The target, an Ig-like domain-containing protein, posed a mixed chemical problem. Its site offered a β-strand edge with backbone groups available for hydrogen bonding, next to a surface of aliphatic and aromatic side chains bordered by lysines and acidic residues. A binder had to meet all of these with one small fold.

Target sequence: MEIHKILFKLFQRNGISIEREVEEYEQEFQVQQPQKLTKAIRQSDNLVTIPIPTGITFKYVLILAKYLTDDTAIGVKKDDPAPLVCRINGSNQDHPTSLGFVSWAGGINTLRVATTYDTNQILIEVYLG

The starting design was a 63-residue minibinder with this sequence: MLELRVYIEVNSENPSIPLELLEAFAERALRLLRRYPSDSRVEVYLIRNIGGKRHELARRVAN

In silico complex, binder last:
Amino acid sequence: MEIHKILFKLFQRNGISIEREVEEYEQEFQVQQPQKLTKAIRQSDNLVTIPIPTGITFKYVLILAKYLTDDTAIGVKKDDPAPLVCRINGSNQDHPTSLGFVSWAGGINTLRVATTYDTNQILIEVYLG
Amino acid sequence: MLELRVYIEVNSENPSIPLELLEAFAERALRLLRRYPSDSRVEVYLIRNIGGKRHELARRVAN
């Protein structure tokens, strides 16, 4: 079992020599068996279930969504950030993944993802801790 | 100027977090900070911490 600690510190600087910490957030996770995977999806795949091993409860997810190909019709290039939402533990609420990090009280047992892009596929890369 | 520093500390010899995820996280966090009127910078660190012995394994910066 691993321990993962994620610490966010927000600073405000009003000049070169002055720095003030405005906000700090820290969370520590007891991680049983971290997992990573990749999957290509598009809107017509609808809500796609990420395969999570049974008997493991994950504490957080790091997720990246990117375009697999250029699409000049909408002005995107390969590897540009792509739209993604997720649903956790049977919830029917879309959670935006703007920061690419999601944690859930009581742990993450099921993870489903969806995108609004259908012209081609997007690639998602997922790290479950 | 707003500066966000994110530290991801793991107590594993070989953490499997892909460096591309750290870079993407930094870029996305920067985009959120740029909704404010000042310049912004994001730094994301992957740190191995075993028994209090800290080693920086990777760093990604967006500004």
């Amino acid at each position: 079992m691993e321990i993962h600690k994620i610490l966010f510190k927000l600073f405000q600087r009003n000049g070169i020599s002055i720095e003030r910490e405005v906000e700090e957030y820290e969370q520590e996770f007891q991680v049983q068996q971290p997992q990573k995977l990749t999957k290509a999806i598009r809107q017509s795949d609808n809500l796609v279930t990420i395969p999570i091993p049974t008997g493991i409860t994950f504490k957080y997810v790091l997720i990246l969504a990117k375009y697999l190909t250029d699409d000049t019709a909408i002005g995107v290039k390969k590897d540009d950030p792509a739209p993604l939402v997720c649903r956790i533990n049977g919830s029917n609420q879309d959670h935006p993944t703007s920061l690419g990090f999601v944690s859930w009280a009581g742990g993450i047992n099921t993870l489903r993802v969806a995108t609004t892009y259908d012209t081609n596929q997007i690639l998602i890369e997922v790290y479950l801790g | 100027m707003l500066e966000l520093r994110v530290y991801i500390e793991v107590n594993s010899e070989n953490p499997s977090i892909p460096l591309e995820l750290l870079e993407a996280f930094a870029e996305r966090a920067l985009r959120l900070l740029r909704r404010y009127p000042s310049d912004s910078r994001v730094e994301v660190y992957l740190i191995r911490n075993i028994g209090g012995k800290r080693h920086e394994l990777a760093r990604r910066v967006a500004n």

All structures were computer models, and the effects on binding were predicted by evaluating the modelled interfaces, not measured. In the starting complex, the binder's first strand paired with the target strand running from Ile3 to Arg13, while its first helix lay across the neighbouring surface, which included target Leu64, Leu99 and Tyr127. Each mutant was made from, and compared with, the best design up to that point, called the reference.

R34A was predicted to be neutral. Binder position 34 lay in the helix, and neither arginine nor alanine held a persistent contact with the target there, which probably explained why the long, charged side chain was dispensable. The starting design remained the reference.

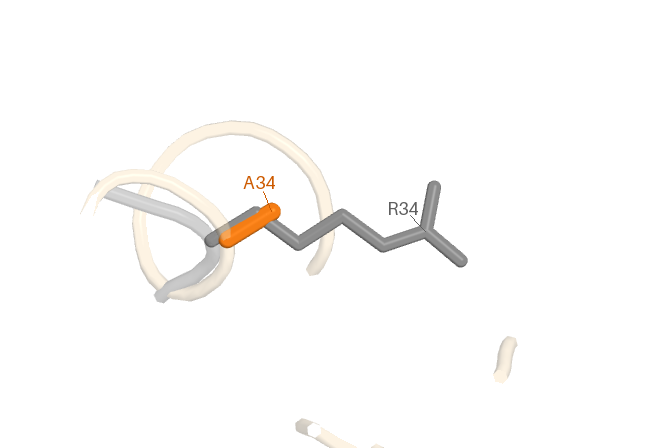
R34A is shown with the old binder overlaid on the new pose, the old side chain gray and the new one orange; target residues, blue in the close-ups, were too distant to draw here. The close-ups each come from a single predicted structure, whose polar contacts are dashed; the discussion ignores those that don't recur across predictions.

R28F ranked far higher. In the helix, binder Arg28 had hydrogen-bonded to the backbone of target Ile63 and Ala65 and rested against Ser98. Phenylalanine gave up those bonds and settled against target Leu64, Ala65, Lys66, Pro81 and Leu99. This largely nonpolar patch probably suited a flat, uncharged ring better than a guanidinium group, which is costly to remove from water. Elsewhere, binder Glu20 gained a salt bridge with target Lys36 and was no longer close to the like charge of target Glu125. This mutant became the reference.

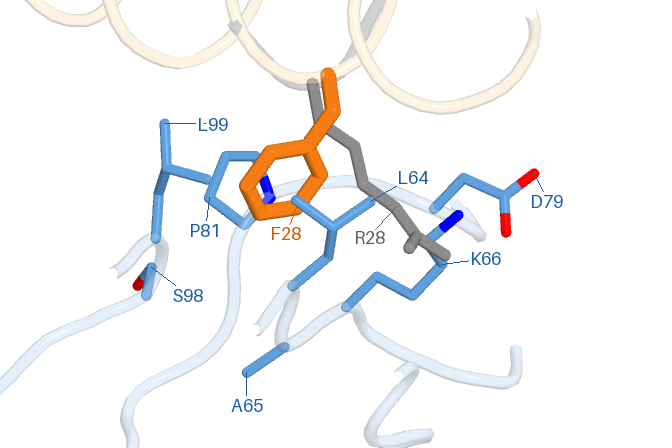
R28F is shown among target Leu64, Ala65, Lys66, Pro81 and Leu99, with the old binder overlaid on the new pose.

The predicted effect of E3I/N14D/I17V was positive. Binder Ile3 kept the backbone hydrogen bond to target Phe11, but exchanged the glutamate's salt bridge with target Arg13 for packing against target Glu19. Isoleucine favors β-strands, and removing an acid near target Glu19 may also have helped. Binder residue 14, in a loop, had no lasting contact in either form, and Val17 touched target Pro34 and Gln35 as isoleucine had. The gain could not be assigned to any one substitution, and all three were carried into the new reference.

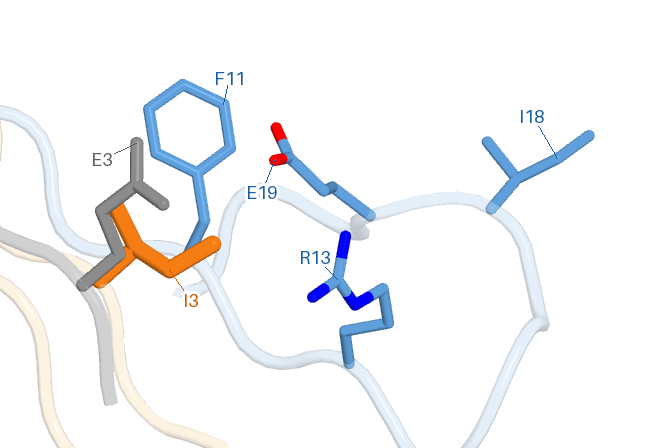
E3I is shown with target Phe11, Arg13, Ile18 and Glu19.

Y7E was predicted to be strongly deleterious. In the binder's pairing strand, both tyrosine and glutamate made a backbone hydrogen bond to target Leu7 and lay against it, so the local contacts did not explain the loss. An aromatic ring may have covered the leucine better, or better supported the strand. Tyr7 was retained.

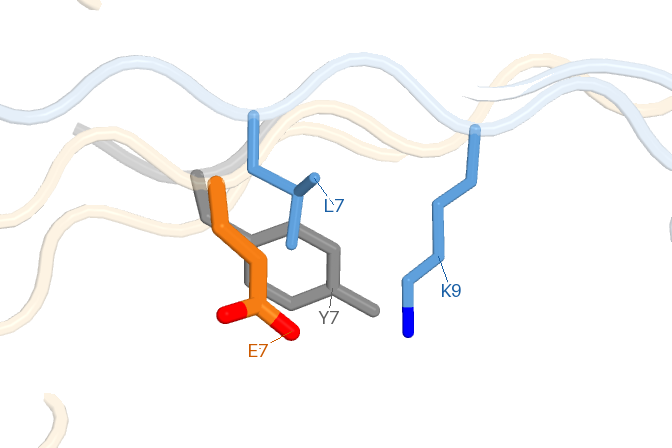
Y7E is shown beside target Leu7 and Lys9.

L21D ranked far lower than the reference. Binder Leu21, in the helix, had nestled against target Leu62 and Tyr127. Aspartate lost the leucine contact, hydrogen-bonded to Tyr127 and formed a salt bridge with target Lys36, while binder Glu20 lost its own bridge to that lysine. The new polar contacts apparently did not repay the loss of hydrophobic packing.

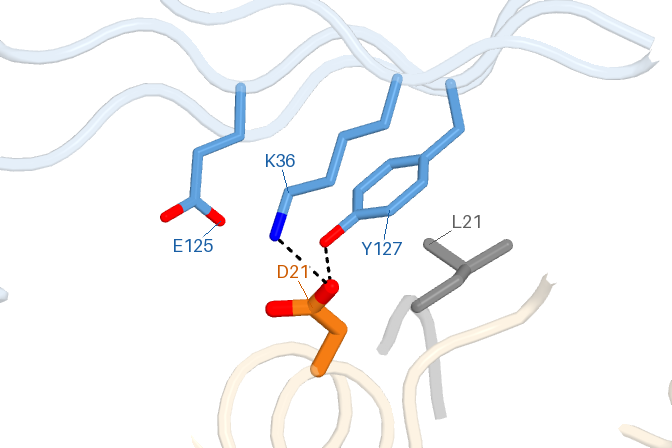
L21D is shown with target Lys36, Glu125 and Tyr127, with the old binder overlaid on the new pose.

For L21M, the predicted effect was negligible. Methionine preserved the contacts with target Leu62 and Tyr127 and also reached Tyr60. Set beside the aspartate result, this suggested that binder position 21 needed a nonpolar side chain but allowed some freedom in its shape. The reference was unchanged.

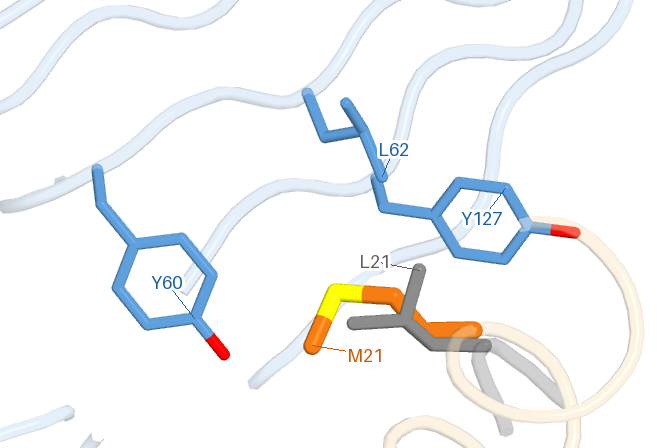
L21M is shown against target Tyr60, Leu62 and Tyr127.

S12A/P18M/L21M ranked about level with the reference. Binder Ala12 still touched target Glu2 but lacked serine's hydrogen bond to it. Binder Met18 leaned on target His4, which proline had only grazed, and Met21 again covered target Leu62 and Tyr127. These changes were either individually small or mutually offsetting, and none was kept.

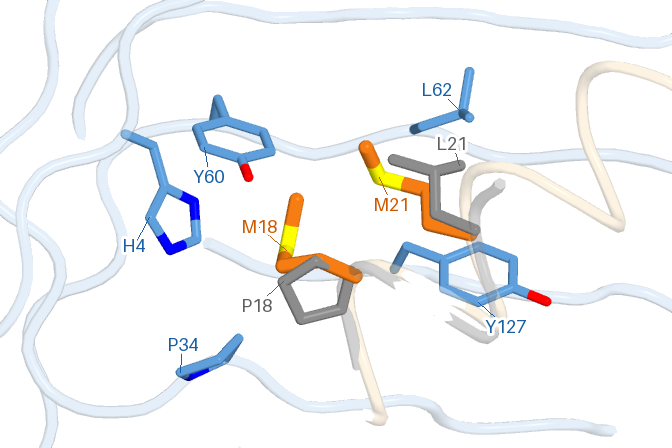
L21M and P18M are shown with target His4, Pro34, Tyr60, Leu62 and Tyr127.

V17I/E20D/F28H was predicted to be neutral. Binder Ile17 stayed on target Pro34 and Gln35, and the shorter Asp20 retained the salt bridge with target Lys36, though it no longer packed against it. In the current reference, binder Phe28 contacted target Leu64, Ala65, Lys66, Pro81, Gly100 and Phe101. Histidine kept Leu64, Pro81 and Gly100 and added hydrogen bonds to the target backbone at Leu99 and Gly100. Conserving both the acid and the flat ring plausibly accounted for the tolerance. The reference stood.

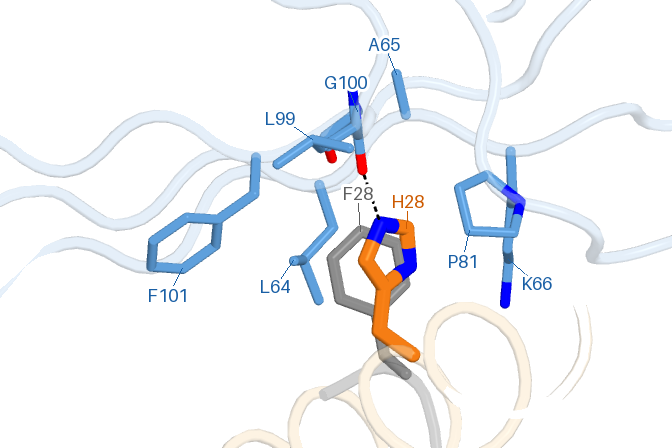
F28H, from V17I/E20D/F28H, is shown with target residues including Leu64, Pro81, Leu99 and Gly100.

I3E/L21M/F28H left the ranking essentially unchanged and was not adopted. The restored binder Glu3 regained its salt bridge with target Arg13, Met21 lay against target Tyr60, Leu62 and Tyr127, and His28 repeated its mixture of packing and hydrogen bonds to the target backbone. At least in this combination, the binder did not require isoleucine at position 3.

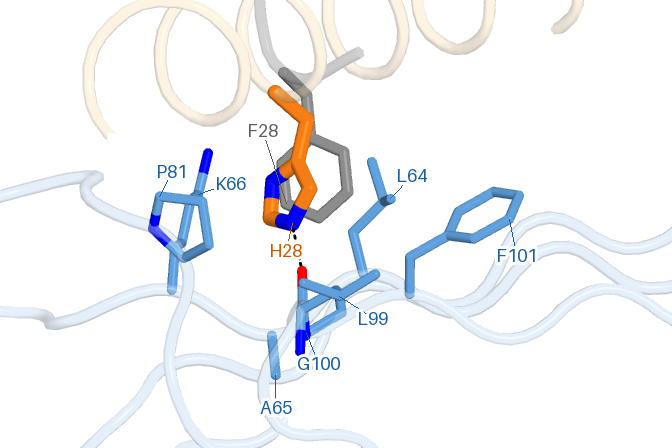
F28H, from I3E/L21M/F28H, is shown with target Leu64, Ala65, Lys66, Pro81 and Leu99 to Phe101.

The predicted effect of L2A/Y7S/L32Y was strongly negative. In the reference, binder Leu2 had touched target Gln12, Tyr7 had covered target Leu7, and Leu32 had fitted against target Pro81, Leu99 and Phe101. The mutant could not be placed reliably on the target, so its contacts were unknown. Trimming strand side chains while enlarging one in the helix could have disturbed either part of the interface.

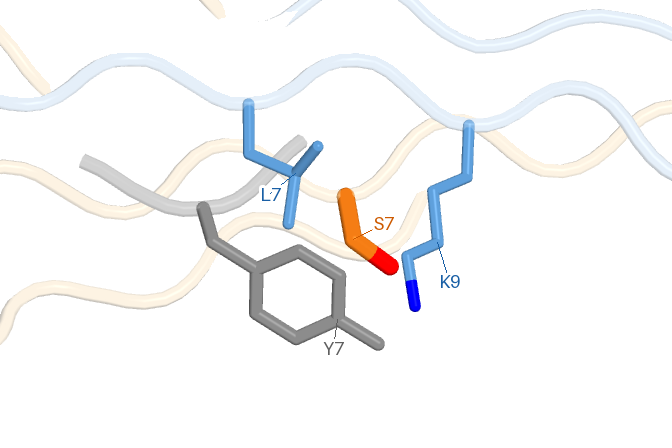
Y7S is shown near target Leu7 and Lys9, with the mutant overlaid on the reference pose.

E9M ranked lower. At this position in the binder's strand, methionine maintained both the backbone hydrogen bond and the packing with target Lys5, but could not replace glutamate's salt bridge to it. The charge pair therefore seemed to contribute something that a neutral chain of similar length did not.

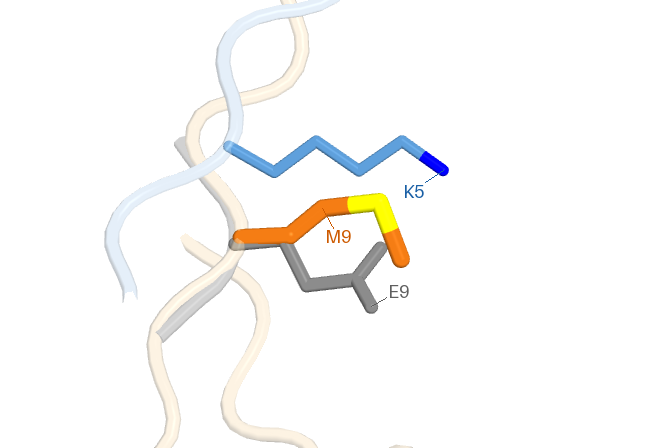
E9M is shown beside target Lys5.

M1W/V6N/F25N was predicted to be highly deleterious. Binder Met1 had paired with the backbone of target Arg13. Val6 in the binder's strand and Phe25 in its helix had converged on target Phe8, with Phe25 also meeting target Phe101. Modelling gave no trustworthy arrangement for the mutant complex. Placing polar amides in this hydrophobic cluster was a plausible cause, although their effect was not separated from that of the tryptophan.

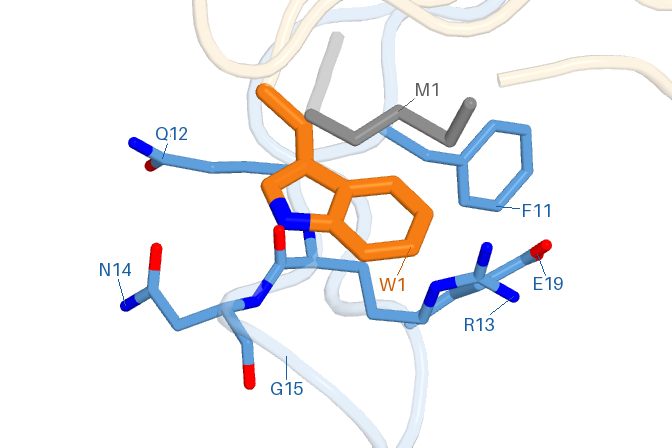
M1W is shown near target Phe11 to Gly15 and Glu19, with the mutant overlaid on the reference pose.

A24S had no appreciable predicted effect. Binder Ala24, in the helix, had only skimmed target Leu64, Lys66, Glu125 and Tyr127, whereas serine hydrogen-bonded to Lys66 and Glu125. Those bonds may merely have replaced ones that the same groups would make with water. Alanine stayed in the reference.

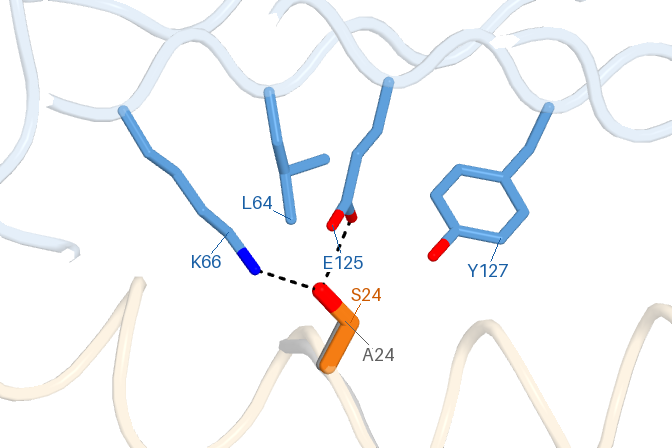
A24S is shown with target Leu64, Lys66, Glu125 and Tyr127.

L2R/N11Y/L32E ranked much lower. Binder Arg2 made only glancing contact where leucine had rested on target Gln12. Binder Tyr11 kept the backbone pairing with target Ile3, but lost asparagine's additional hydrogen bond to that backbone and shifted its packing from target Glu2 to Lys5. Binder Glu9 meanwhile lost its salt bridge with that lysine. In the helix, Glu32 just brushed target Leu99 and no longer reached Pro81 or Phe101. Any of these losses could have contributed.

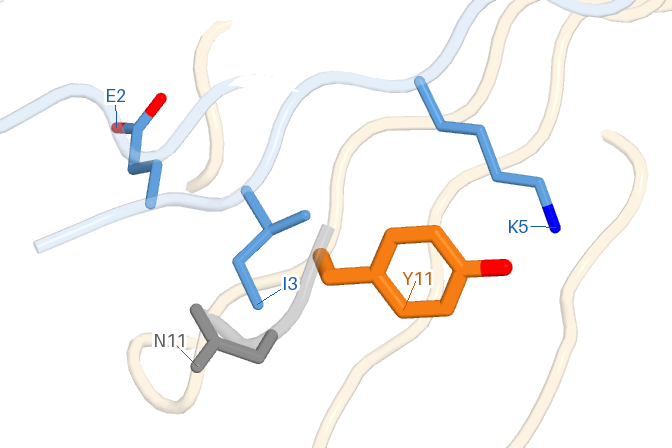
N11Y is shown with target Glu2, Ile3 and Lys5.

For L2I/R5Y/E9L, the predicted effect was large and negative. The substitutions altered binder Leu2, next to target Gln12, and removed the charges through which binder Arg5 had paired with target Glu19 and binder Glu9 with target Lys5. The mutant's position on the target was too uncertain to define new contacts. A cost from losing salt bridges was consistent with E9M, but the individual shares were unresolved.

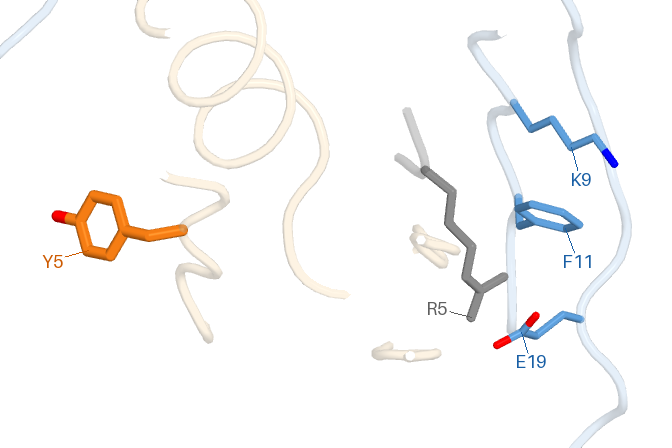
R5Y is shown near target Lys9, Phe11 and Glu19, with the mutant overlaid on the reference pose.

F28V was predicted to be deleterious. Binder Val28 touched target Leu62 and Phe101 but lost the ring's contacts with Leu64, Ala65, Lys66, Pro81 and Gly100. Since histidine had been tolerated in combination, the reach and flatness of a ring appeared to matter more than hydrophobicity alone. Valine's low helix propensity may have added to the cost.

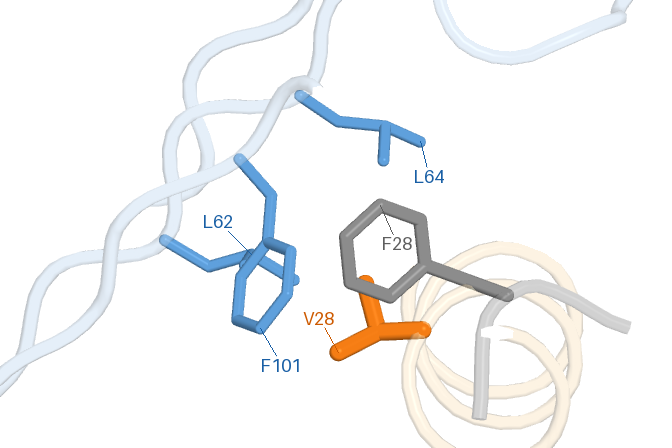
F28V is shown with target Leu62, Leu64 and Phe101, with the old binder overlaid on the new pose.

E20M ranked far below the reference. Methionine still lay along target Lys36, but the salt bridge from the binder's helix was gone. Aspartate, in an earlier neutral combination, had done the reverse, keeping the bridge without the packing. Together these results pointed to negative charge as the useful property at binder position 20.

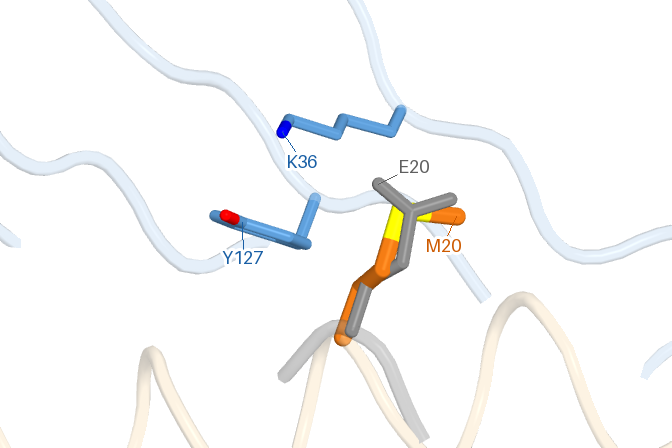
E20M is shown beside target Lys36 and Tyr127.

The predicted effect of I8T was strongly negative. Binder Ile8 had made only marginal contact with target Lys5, and threonine was similarly peripheral to target Lys5 and Ile6, so direct contacts offered little explanation. The isoleucine may instead have supported the binder's own hydrophobic core, holding strand and helix in place.

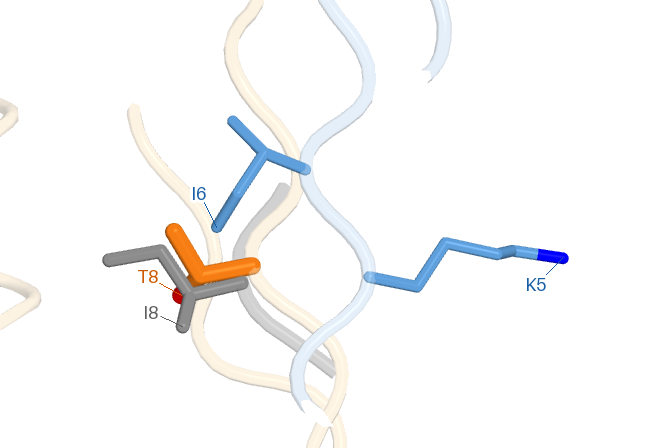
I8T is shown near target Lys5 and Ile6.

R5W was predicted to be severely deleterious. Like arginine, binder Trp5 paired with the backbone of target Lys9 and lay against Phe11, but it had no salt bridge with target Glu19. The large aromatic surface apparently could not compensate for the missing charge, and Arg5 was retained.

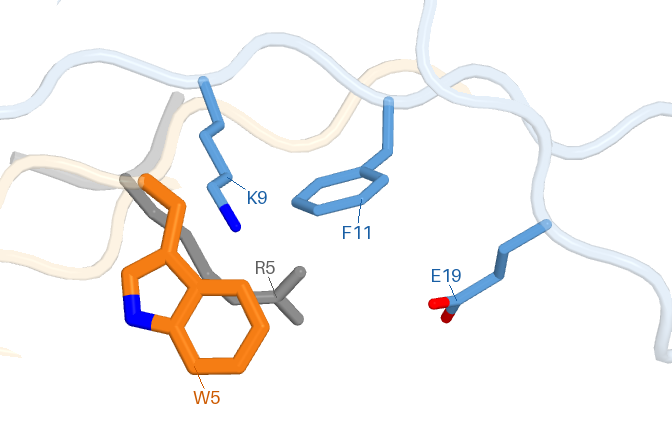
R5W is shown with target Lys9, Phe11 and Glu19.

The best design overall was E3I/N14D/I17V/R28F, which ranked far higher than the starting design and had a confidently predicted interface.

Final sequence: MLILRVYIEVNSEDPSVPLELLEAFAEFALRLLRRYPSDSRVEVYLIRNIGGKRHELARRVAN

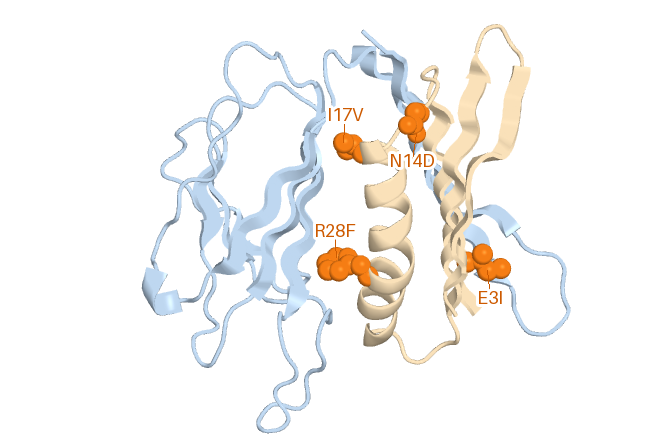
The whole final complex is shown with the target pale blue, the binder pale orange and the side chains of E3I/N14D/I17V/R28F as orange spheres.

The predictions favored a binder whose strand paired with the target backbone from Ile3 to Arg13, using binder positions 1, 3, 5, 7, 9 and 11. Backbone pairing alone did not suffice, since several lower-ranked mutants preserved it at the substituted position. Complementary charges were preferred: arginine at binder position 5 for target Glu19, glutamate at 9 for target Lys5 and, in the helix, an acid at 20 for target Lys36. Binder Tyr7 and Ile8 were also favored, for reasons the contacts left unclear.

On the helix, the predictions favored a flat ring at binder position 28 against target Leu64 and Pro81, with phenylalanine best supported and histidine tolerated in combination. Leucine or methionine suited position 21, against target Leu62 and Tyr127. Nonpolar residues at binder positions 6, 25 and 32 covered target Phe8, Leu99 and Phe101, although they were changed only alongside other substitutions. The predictions disfavored uncharged replacements at binder positions 5, 9 and 20, an acid at 7 or 21, threonine at 8, and arginine or valine at 28, while extra hydrogen bonds from position 24 brought no predicted gain.